# Side-chain changes in a minibinder against a bacterial phosphatase

The surface this minibinder covers on its target, a bacterial phosphatase, is assembled from strands, helices and the loops between them. It mixes nonpolar side chains, such as leucine and isoleucine, with acidic and basic ones.

Target sequence: MTGLEPRGFRWVIAGRLAVSERIGGSGFQHRRVRREEEIAWLKEQGIDTVLSLLPASQNRAAYEAAGFTFRSVPVEGAPEEAAEVEAVFEALDELLAVPHASVLMHRDSVDDVVAGILAGYLIHASMLDDPIIATSVIQEIIGRPMGPEGRRLIPASS

Starting binder, 63 residues: MTEIQRRVAELAREAKSERARRFYERLLRRIGERLEDDPASARRAEEVARLVDVYSERLRARQ

Backbone model:
């Protein structure tokens, strides 16, 4: 099976944490075949774990059948503050605590909210201590500016 | 010096701007502090270095 890179795929922490748009696309045509190709590609990259932020456990069966560890923490809309996404930070802590685990996190798209969650996680995990720096790093990595919906999800420096 | 520290030190030496050089130097200090304060945090130090790898690659691609 020829692998297909999920849209918007980008490593954030090399070999450990990546982000992308949801697999399988949002349309109706060829969704099963596309999903299978994307899963094959993810396995080729060494990804073995998925953290889904979608409203339900979309694609859980496909991921688990392919041998992935699957975790769902729904994030709907645009949360108003970092406390509302703390469950995502905790899930990332748990998943990344597994030695050599390689995690893909996705919602629908790599939008402002997802960017804010990534920057917020860097602060939450004490990898960086300055929200301005975390914002700048994530903007560079994913190639988009971060707006107010993302910025408000970044915890104050600890 | 670990491989992670060595890579970050090289990035600091090659930095094209004072802001970038200061960023890498601060990062080197934090990596060292985490290794000293909590040896069980070695995984976190490695993750910081892997974050730096991605960030640095993106910066180089813009030039």
């Amino acid at each position: 099976m020829t692998g297909l890179e999920p849209r918007g795929f980008r490593w954030v922490i090399a070999g450990r944490l990546a982000v992308s748009e949801r697999i399988g696309g949002s349309g109706f045509q060829h969704r099963r075949v596309r999903r299978e190709e994307e899963i094959a590609w993810l396995k080729e990259q060494g990804i073995d774990t998925v953290l889904s932020l979608l409203p339900a456990s979309q694609n859980r069966a496909a991921y688990e059948a392919a041998g992935f560890t699957f975790r769902s923490v729904p994030v709907e809309g645009a949360p108003e503050e970092a406390a509302e996404v703390e469950a995502v930070f905790e899930a990332l802590d748990e998943l990344l605590a597994v030695p050599h685990a390689s995690v893909l996190m996705h919602r629908d798209s790599v939008d402002d909210v997802v960017a804010g969650i990534l920057a917020g996680y860097l602060i939450h995990a004490s990898m960086l201590d300055d929200p301005i720096i975390a914002t700048s790093v994530i903007q560079e990595i994913i190639g988009r500016p971060m707006g107010p919906e993302g910025r408000r999800l970044i915890p104050a420096s600890s | 010096m670990t491989e992670i520290q060595r890579r970050v030190a090289e990035l600091a030496r090659e930095a094209k701007s004072e802001r970038a050089r200061r960023f890498y130097e601060r990062l080197l200090r934090r990596i060292g502090e985490r290794l000293e304060d909590d040896p069980a945090s070695a995984r976190r130090a490695e993750e910081v270095a892997r974050l730096v790898d991605v960030y640095s690659e993106r910066l180089r691609a813009r030039q």

All structures and binding effects described here are computed, not measured. Each variant makes one change to the parent, the best design up to that point.

## L51→V

Problem: Does a shorter, branched side chain suit position 51, in the binder's third helix?

Solution: L51→V scores below the parent, so leucine stays. Neither design can be placed reliably on the target, leaving no contacts to explain the difference.

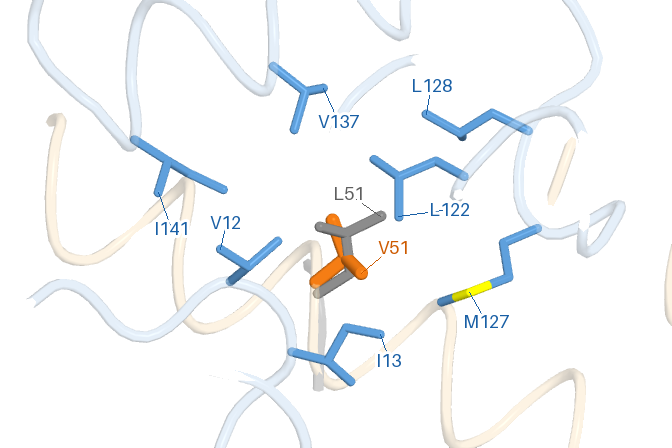
L51→V, with the old side chain gray, the new one orange, and target residues including I13 and L122 blue. Only one of the repeated predictions is pictured each time, with dashes for its possible hydrogen bonds; a bond that most other predictions lack is treated as absent in the text.

## V54→I

Problem: What does one extra carbon do at position 54, a turn further along?

Solution: V54→I scores below the parent and is dropped. The binder's placement is again uncertain, and so is the cause.

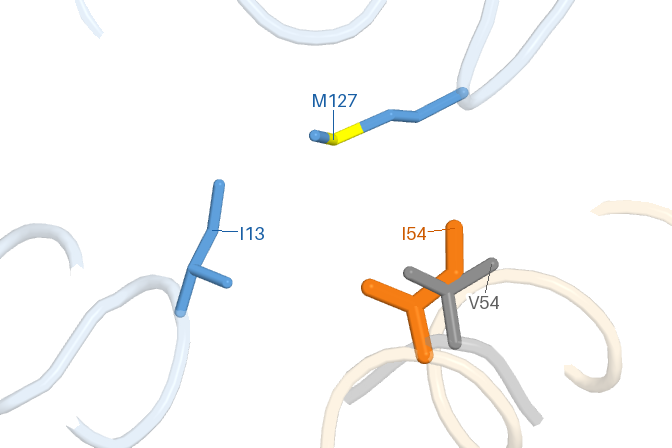
V54→I near target I13 and M127, with the old binder superimposed on the new pose.

## E47→M

Problem: What happens when an acidic residue in helix 3 becomes methionine?

Solution: E47→M scores far above the parent and takes its place. With glutamate, the binder has no well-defined position. With methionine it does, and M47 rests against target I13, R16, L96 and M127. This largely nonpolar pocket probably suits a flexible, oily chain better than a carboxylate, which is costly to remove from water.

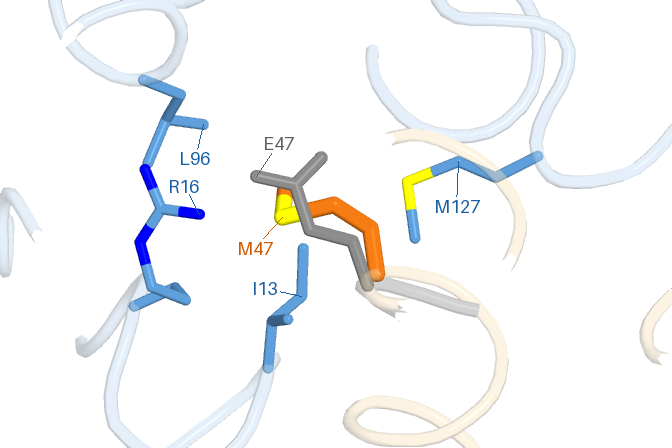
E47→M among target I13, R16, L96 and M127.

## R34→F

Problem: How does an aromatic ring fare in place of arginine in helix 2?

Solution: The variant scores above the parent, and R34→F is kept. Arginine has no consistent partner, and phenylalanine only grazes target S126 and M127. Elsewhere, binder R44 gains a hydrogen bond to the backbone of target A125, while binder L51 and R58 lose some packing. The benefit may be indirect, as these mixed shifts offer no clear cause.

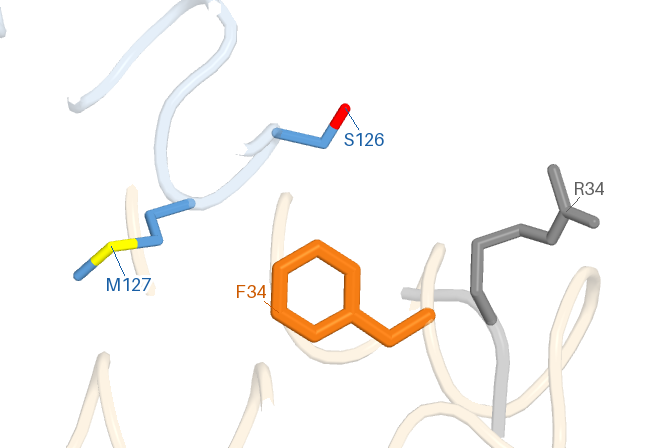
R34→F beside target S126 and M127, with the old binder overlaid on the new pose.

## R26→K

Problem: Does it matter which positive residue occupies position 26 in helix 2?

Solution: R26→K scores about level with the parent, which is retained. Both side chains lie against target I133, and lysine adds a salt bridge to target D130. Water competes for surface charges, which may be why the extra pairing brings no clear gain.

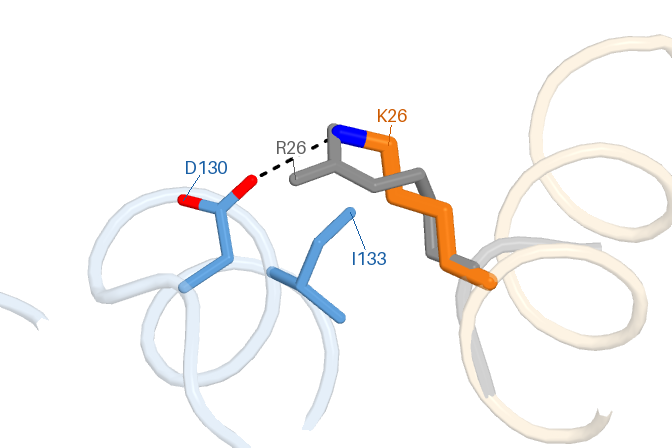
R26→K with target D130 and I133.

## V48→A

Problem: What comes of trimming position 48, in helix 3, to a methyl group?

Solution: Scoring above the parent, V48→A is carried forward. Valine presses against target M127, whereas alanine only brushes it. Binder F23 and L27 now reach target L128, and binder E33 no longer sits near the like-charged target D129. The smaller residue plausibly lets helix 2 settle more comfortably against this loop.

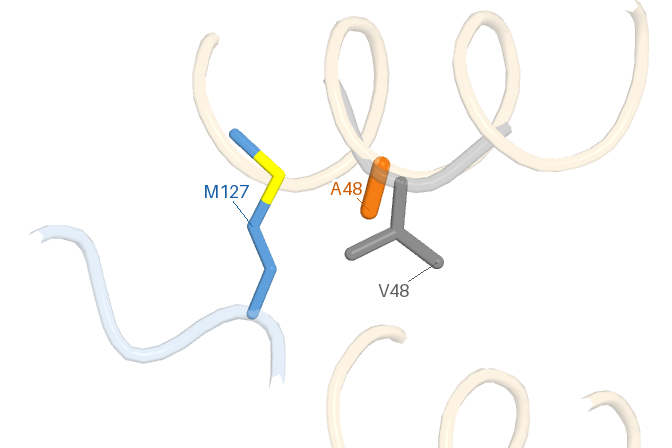
V48→A next to target M127.

## R58→M

Problem: Can uncharged methionine stand in for arginine late in helix 3?

Solution: R58→M scores below the parent and is set aside. Arginine sits near the positive target R10, but it also lies against target E140 and I141 and hydrogen-bonds to their backbones. Methionine keeps only the E140 packing. Those losses seem to outweigh any relief from repulsion.

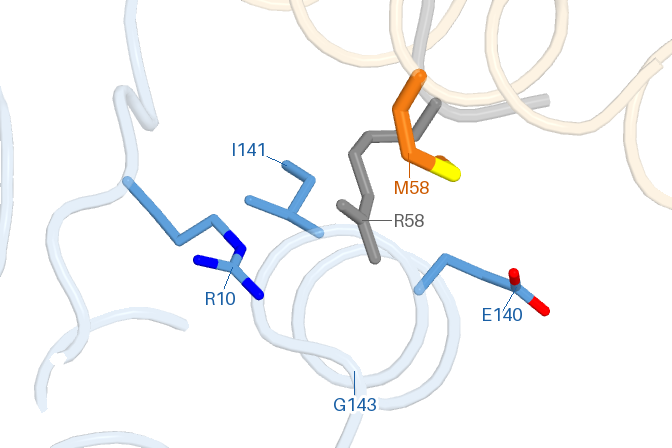
R58→M with target R10, E140, I141 and G143.

## L51→H

Problem: How does binder position 51 respond to a polar ring?

Solution: L51→H scores far below the parent. Like leucine, histidine contacts target L122, and it adds a hydrogen bond to the backbone of target V12. That bond probably cannot repay the cost of fitting a rigid, polar ring into nonpolar surroundings.

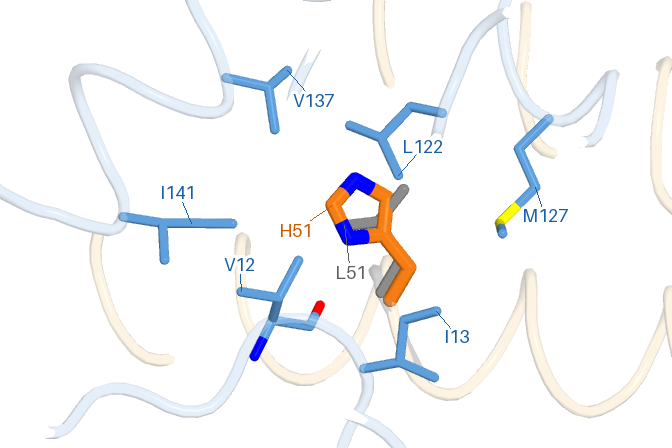
L51→H amid target residues including V12, I13 and L122.

## A48→R

Problem: What if the binder's small A48 becomes long and charged?

Solution: With A48→R, the design scores far below the parent. Alanine's light touch on target M127 gives way to full packing and hydrogen bonds to the backbones of target S126 and M127. However, binder L27 loses target L128. Since alanine also outscores valine, bulk here appears to hold helix 2 away from the loop.

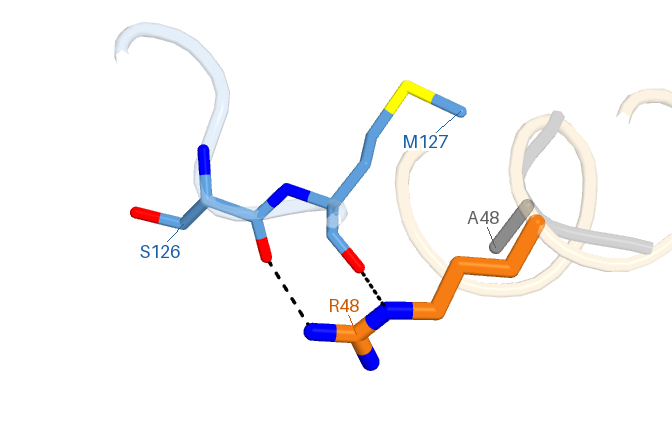
A48→R beside target S126 and M127.

## L51→V in the current parent

Problem: How does valine at 51 fare now that the binder carries F34, M47 and A48?

Solution: Here L51→V scores far below the parent. Valine keeps leucine's contact with target L122 and adds target I13, but binder R26 and L27 lose their packing against target I133 and L128, respectively. The shorter side chain may shift the binder at the expense of helix 2.

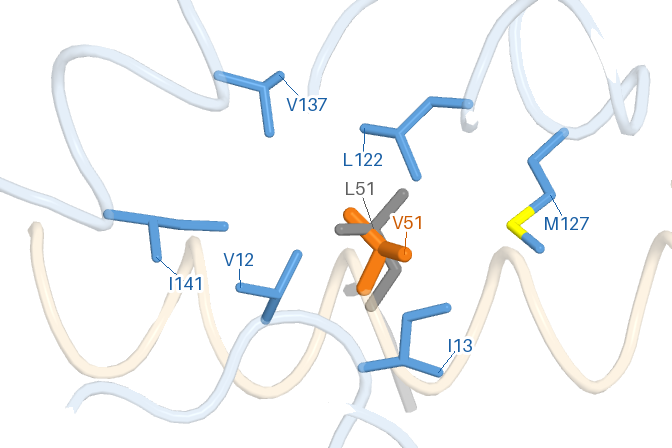
L51→V with target residues including I13, L122 and M127.

## L51→R

Problem: Is a longer, positive side chain an option at binder position 51?

Solution: L51→R scores far below the parent, so leucine remains. Leucine rests on target L122, while the arginine variant has no dependable placement. Burying a charge among nonpolar residues is a likely obstacle.

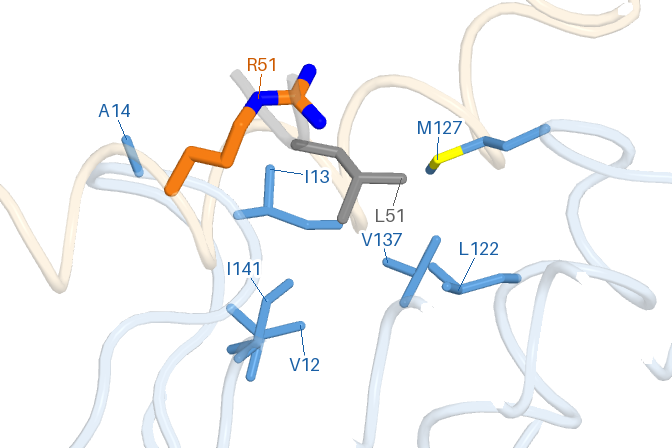
L51→R overlaid on the parent's pose, near target residues including I13, L122 and V137.

## R43→V

Problem: What does swapping arginine for valine do early in helix 3?

Solution: This variant scores above the parent and succeeds it. Arginine just skims target A97, while valine lightly touches target R16, L96, A97 and P99. Binder R26 also trades target D130 and I133 for packing on L128 and D129 and a hydrogen bond to the M127 backbone. Either that rearrangement or removing a positive charge near target R16 could contribute.

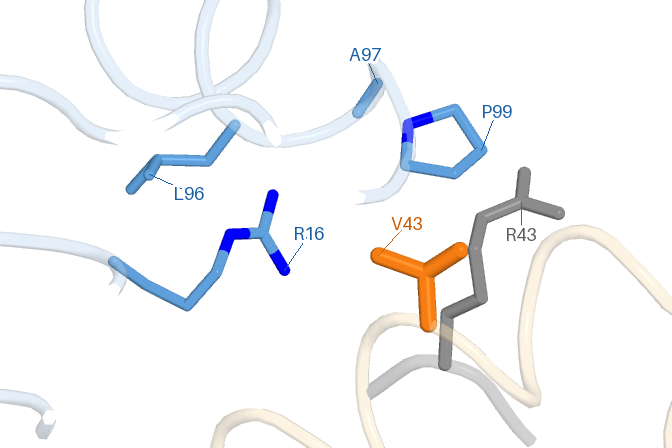
R43→V with target R16, L96, A97 and P99.

## M47→L

Problem: Can branched leucine replace methionine at binder position 47?

Solution: The two designs score about the same, and methionine stays. Leucine meets the same target residues, I13, R16, L96 and M127, suggesting that a nonpolar chain of this size matters more than the sulfur.

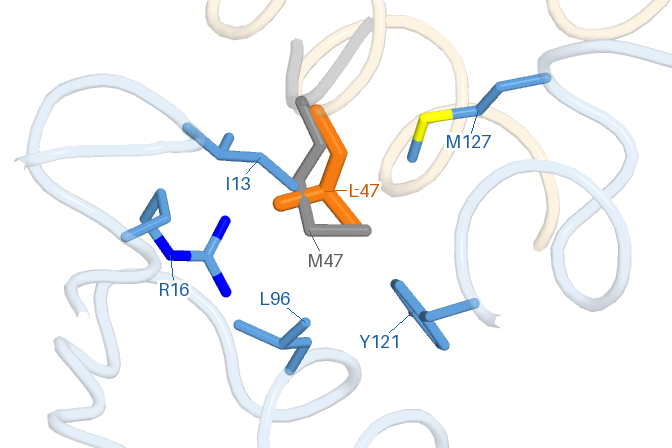
M47→L among target I13, R16, L96, Y121 and M127.

## L27→F

Problem: What is the effect of a larger nonpolar residue at position 27 in helix 2?

Solution: L27→F scores far below the parent. Either residue contacts target L128, but with the ring present, binder F23 loses L128, binder R22 loses target I133, and binder R26 loses its bond to the target M127 backbone. The added bulk seems to unseat its neighbours, despite new packing by binder F34.

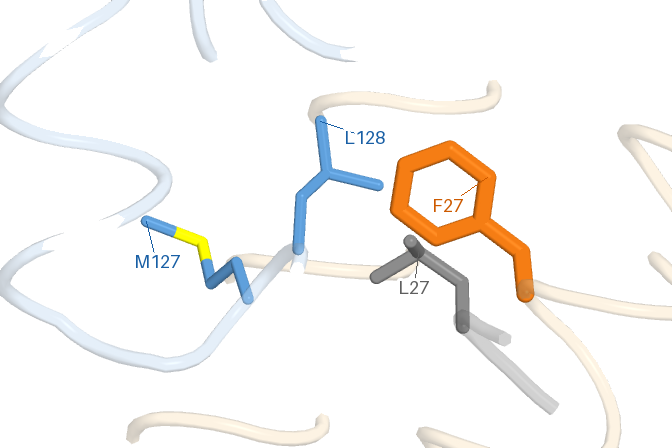
L27→F beside target M127 and L128.

## R58→M in the current parent

Problem: With V43 in the binder, how does methionine at 58 compare?

Solution: Once more, R58→M scores below the parent. The repulsion from target R10 goes, but so do the hydrogen bond to the target E140 backbone and the contact with target I141. Arginine's reach and hydrogen-bonding tip appear useful in both settings.

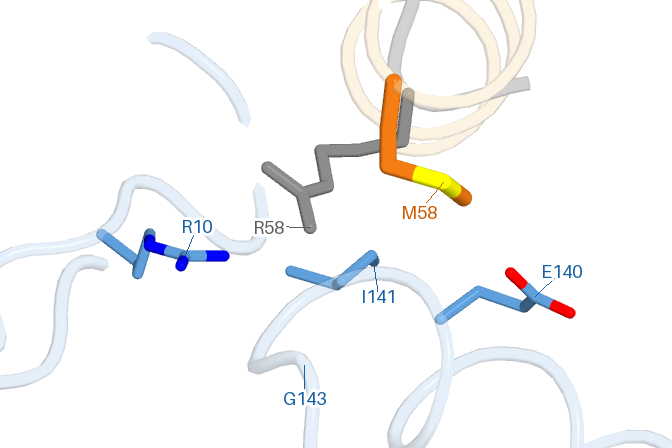
R58→M near target R10, E140, I141 and G143.

## M47→F

Problem: Does an aromatic side chain suit binder position 47?

Solution: M47→F scores far below the parent and is not kept. The ring touches the same target residues as methionine, yet binder R26 loses its contacts with target M127, L128 and D129. Given that leucine is tolerated, the pocket probably cannot take a broad, rigid ring without displacing the binder.

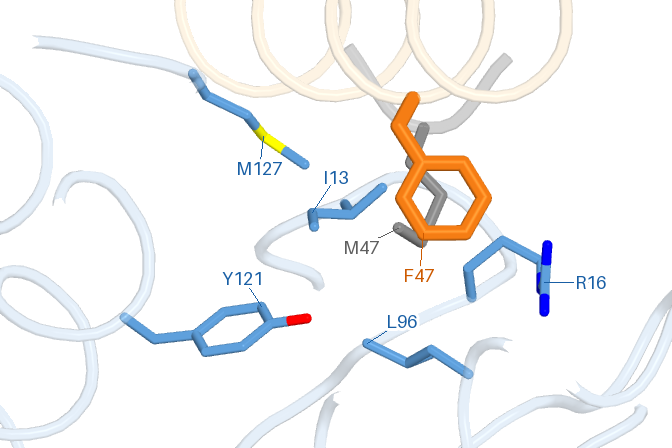
M47→F among target I13, R16, L96, Y121 and M127.

## R34→F, R43→V, E47→M and V48→A together

The best design carries these four changes. It scores far above the start, and its interface is predicted with confidence.

Final sequence: MTEIQRRVAELAREAKSERARRFYERLLRRIGEFLEDDPASAVRAEMAARLVDVYSERLRARQ

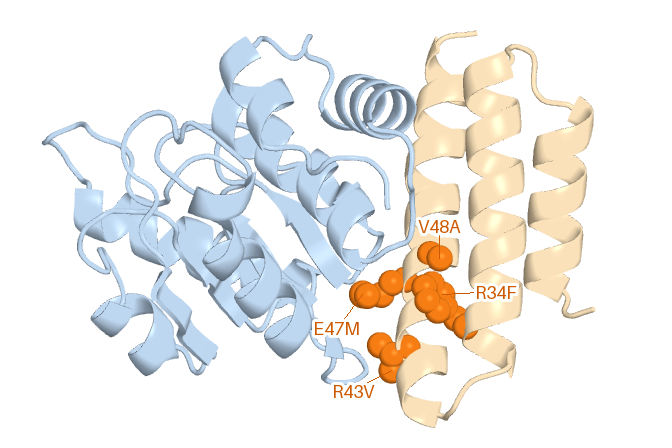
The final complex, with the target pale blue, the binder pale orange, and side chains that differ from the start as orange spheres.

## What this target wants from a binder

The predictions favor a closely fitted nonpolar core on binder helix 3. That means methionine or leucine at 47 against target I13, L96 and M127, and leucine at 51 against target I13 and L122. Binder V54 extends the core over target W11 to A14. Alanine is preferred at 48, and at the margins V43 and F34 outscore arginine.

On helix 2, binder F23 and L27 cover target L128. Polar contacts line the modelled rim: binder R26 bonds to the target loop's backbone, and R58 to that of target E140. Lysine is tolerated at 26 in the parent where it is tried, while 58 favors arginine over methionine.

The predictions argue against glutamate at 47, phenylalanine at 27 or 47, bulk at 48, and shorter, polar or charged residues at 51. Several low-scoring variants gain a local contact while helix 2 loses others, so a change is best judged across the whole interface.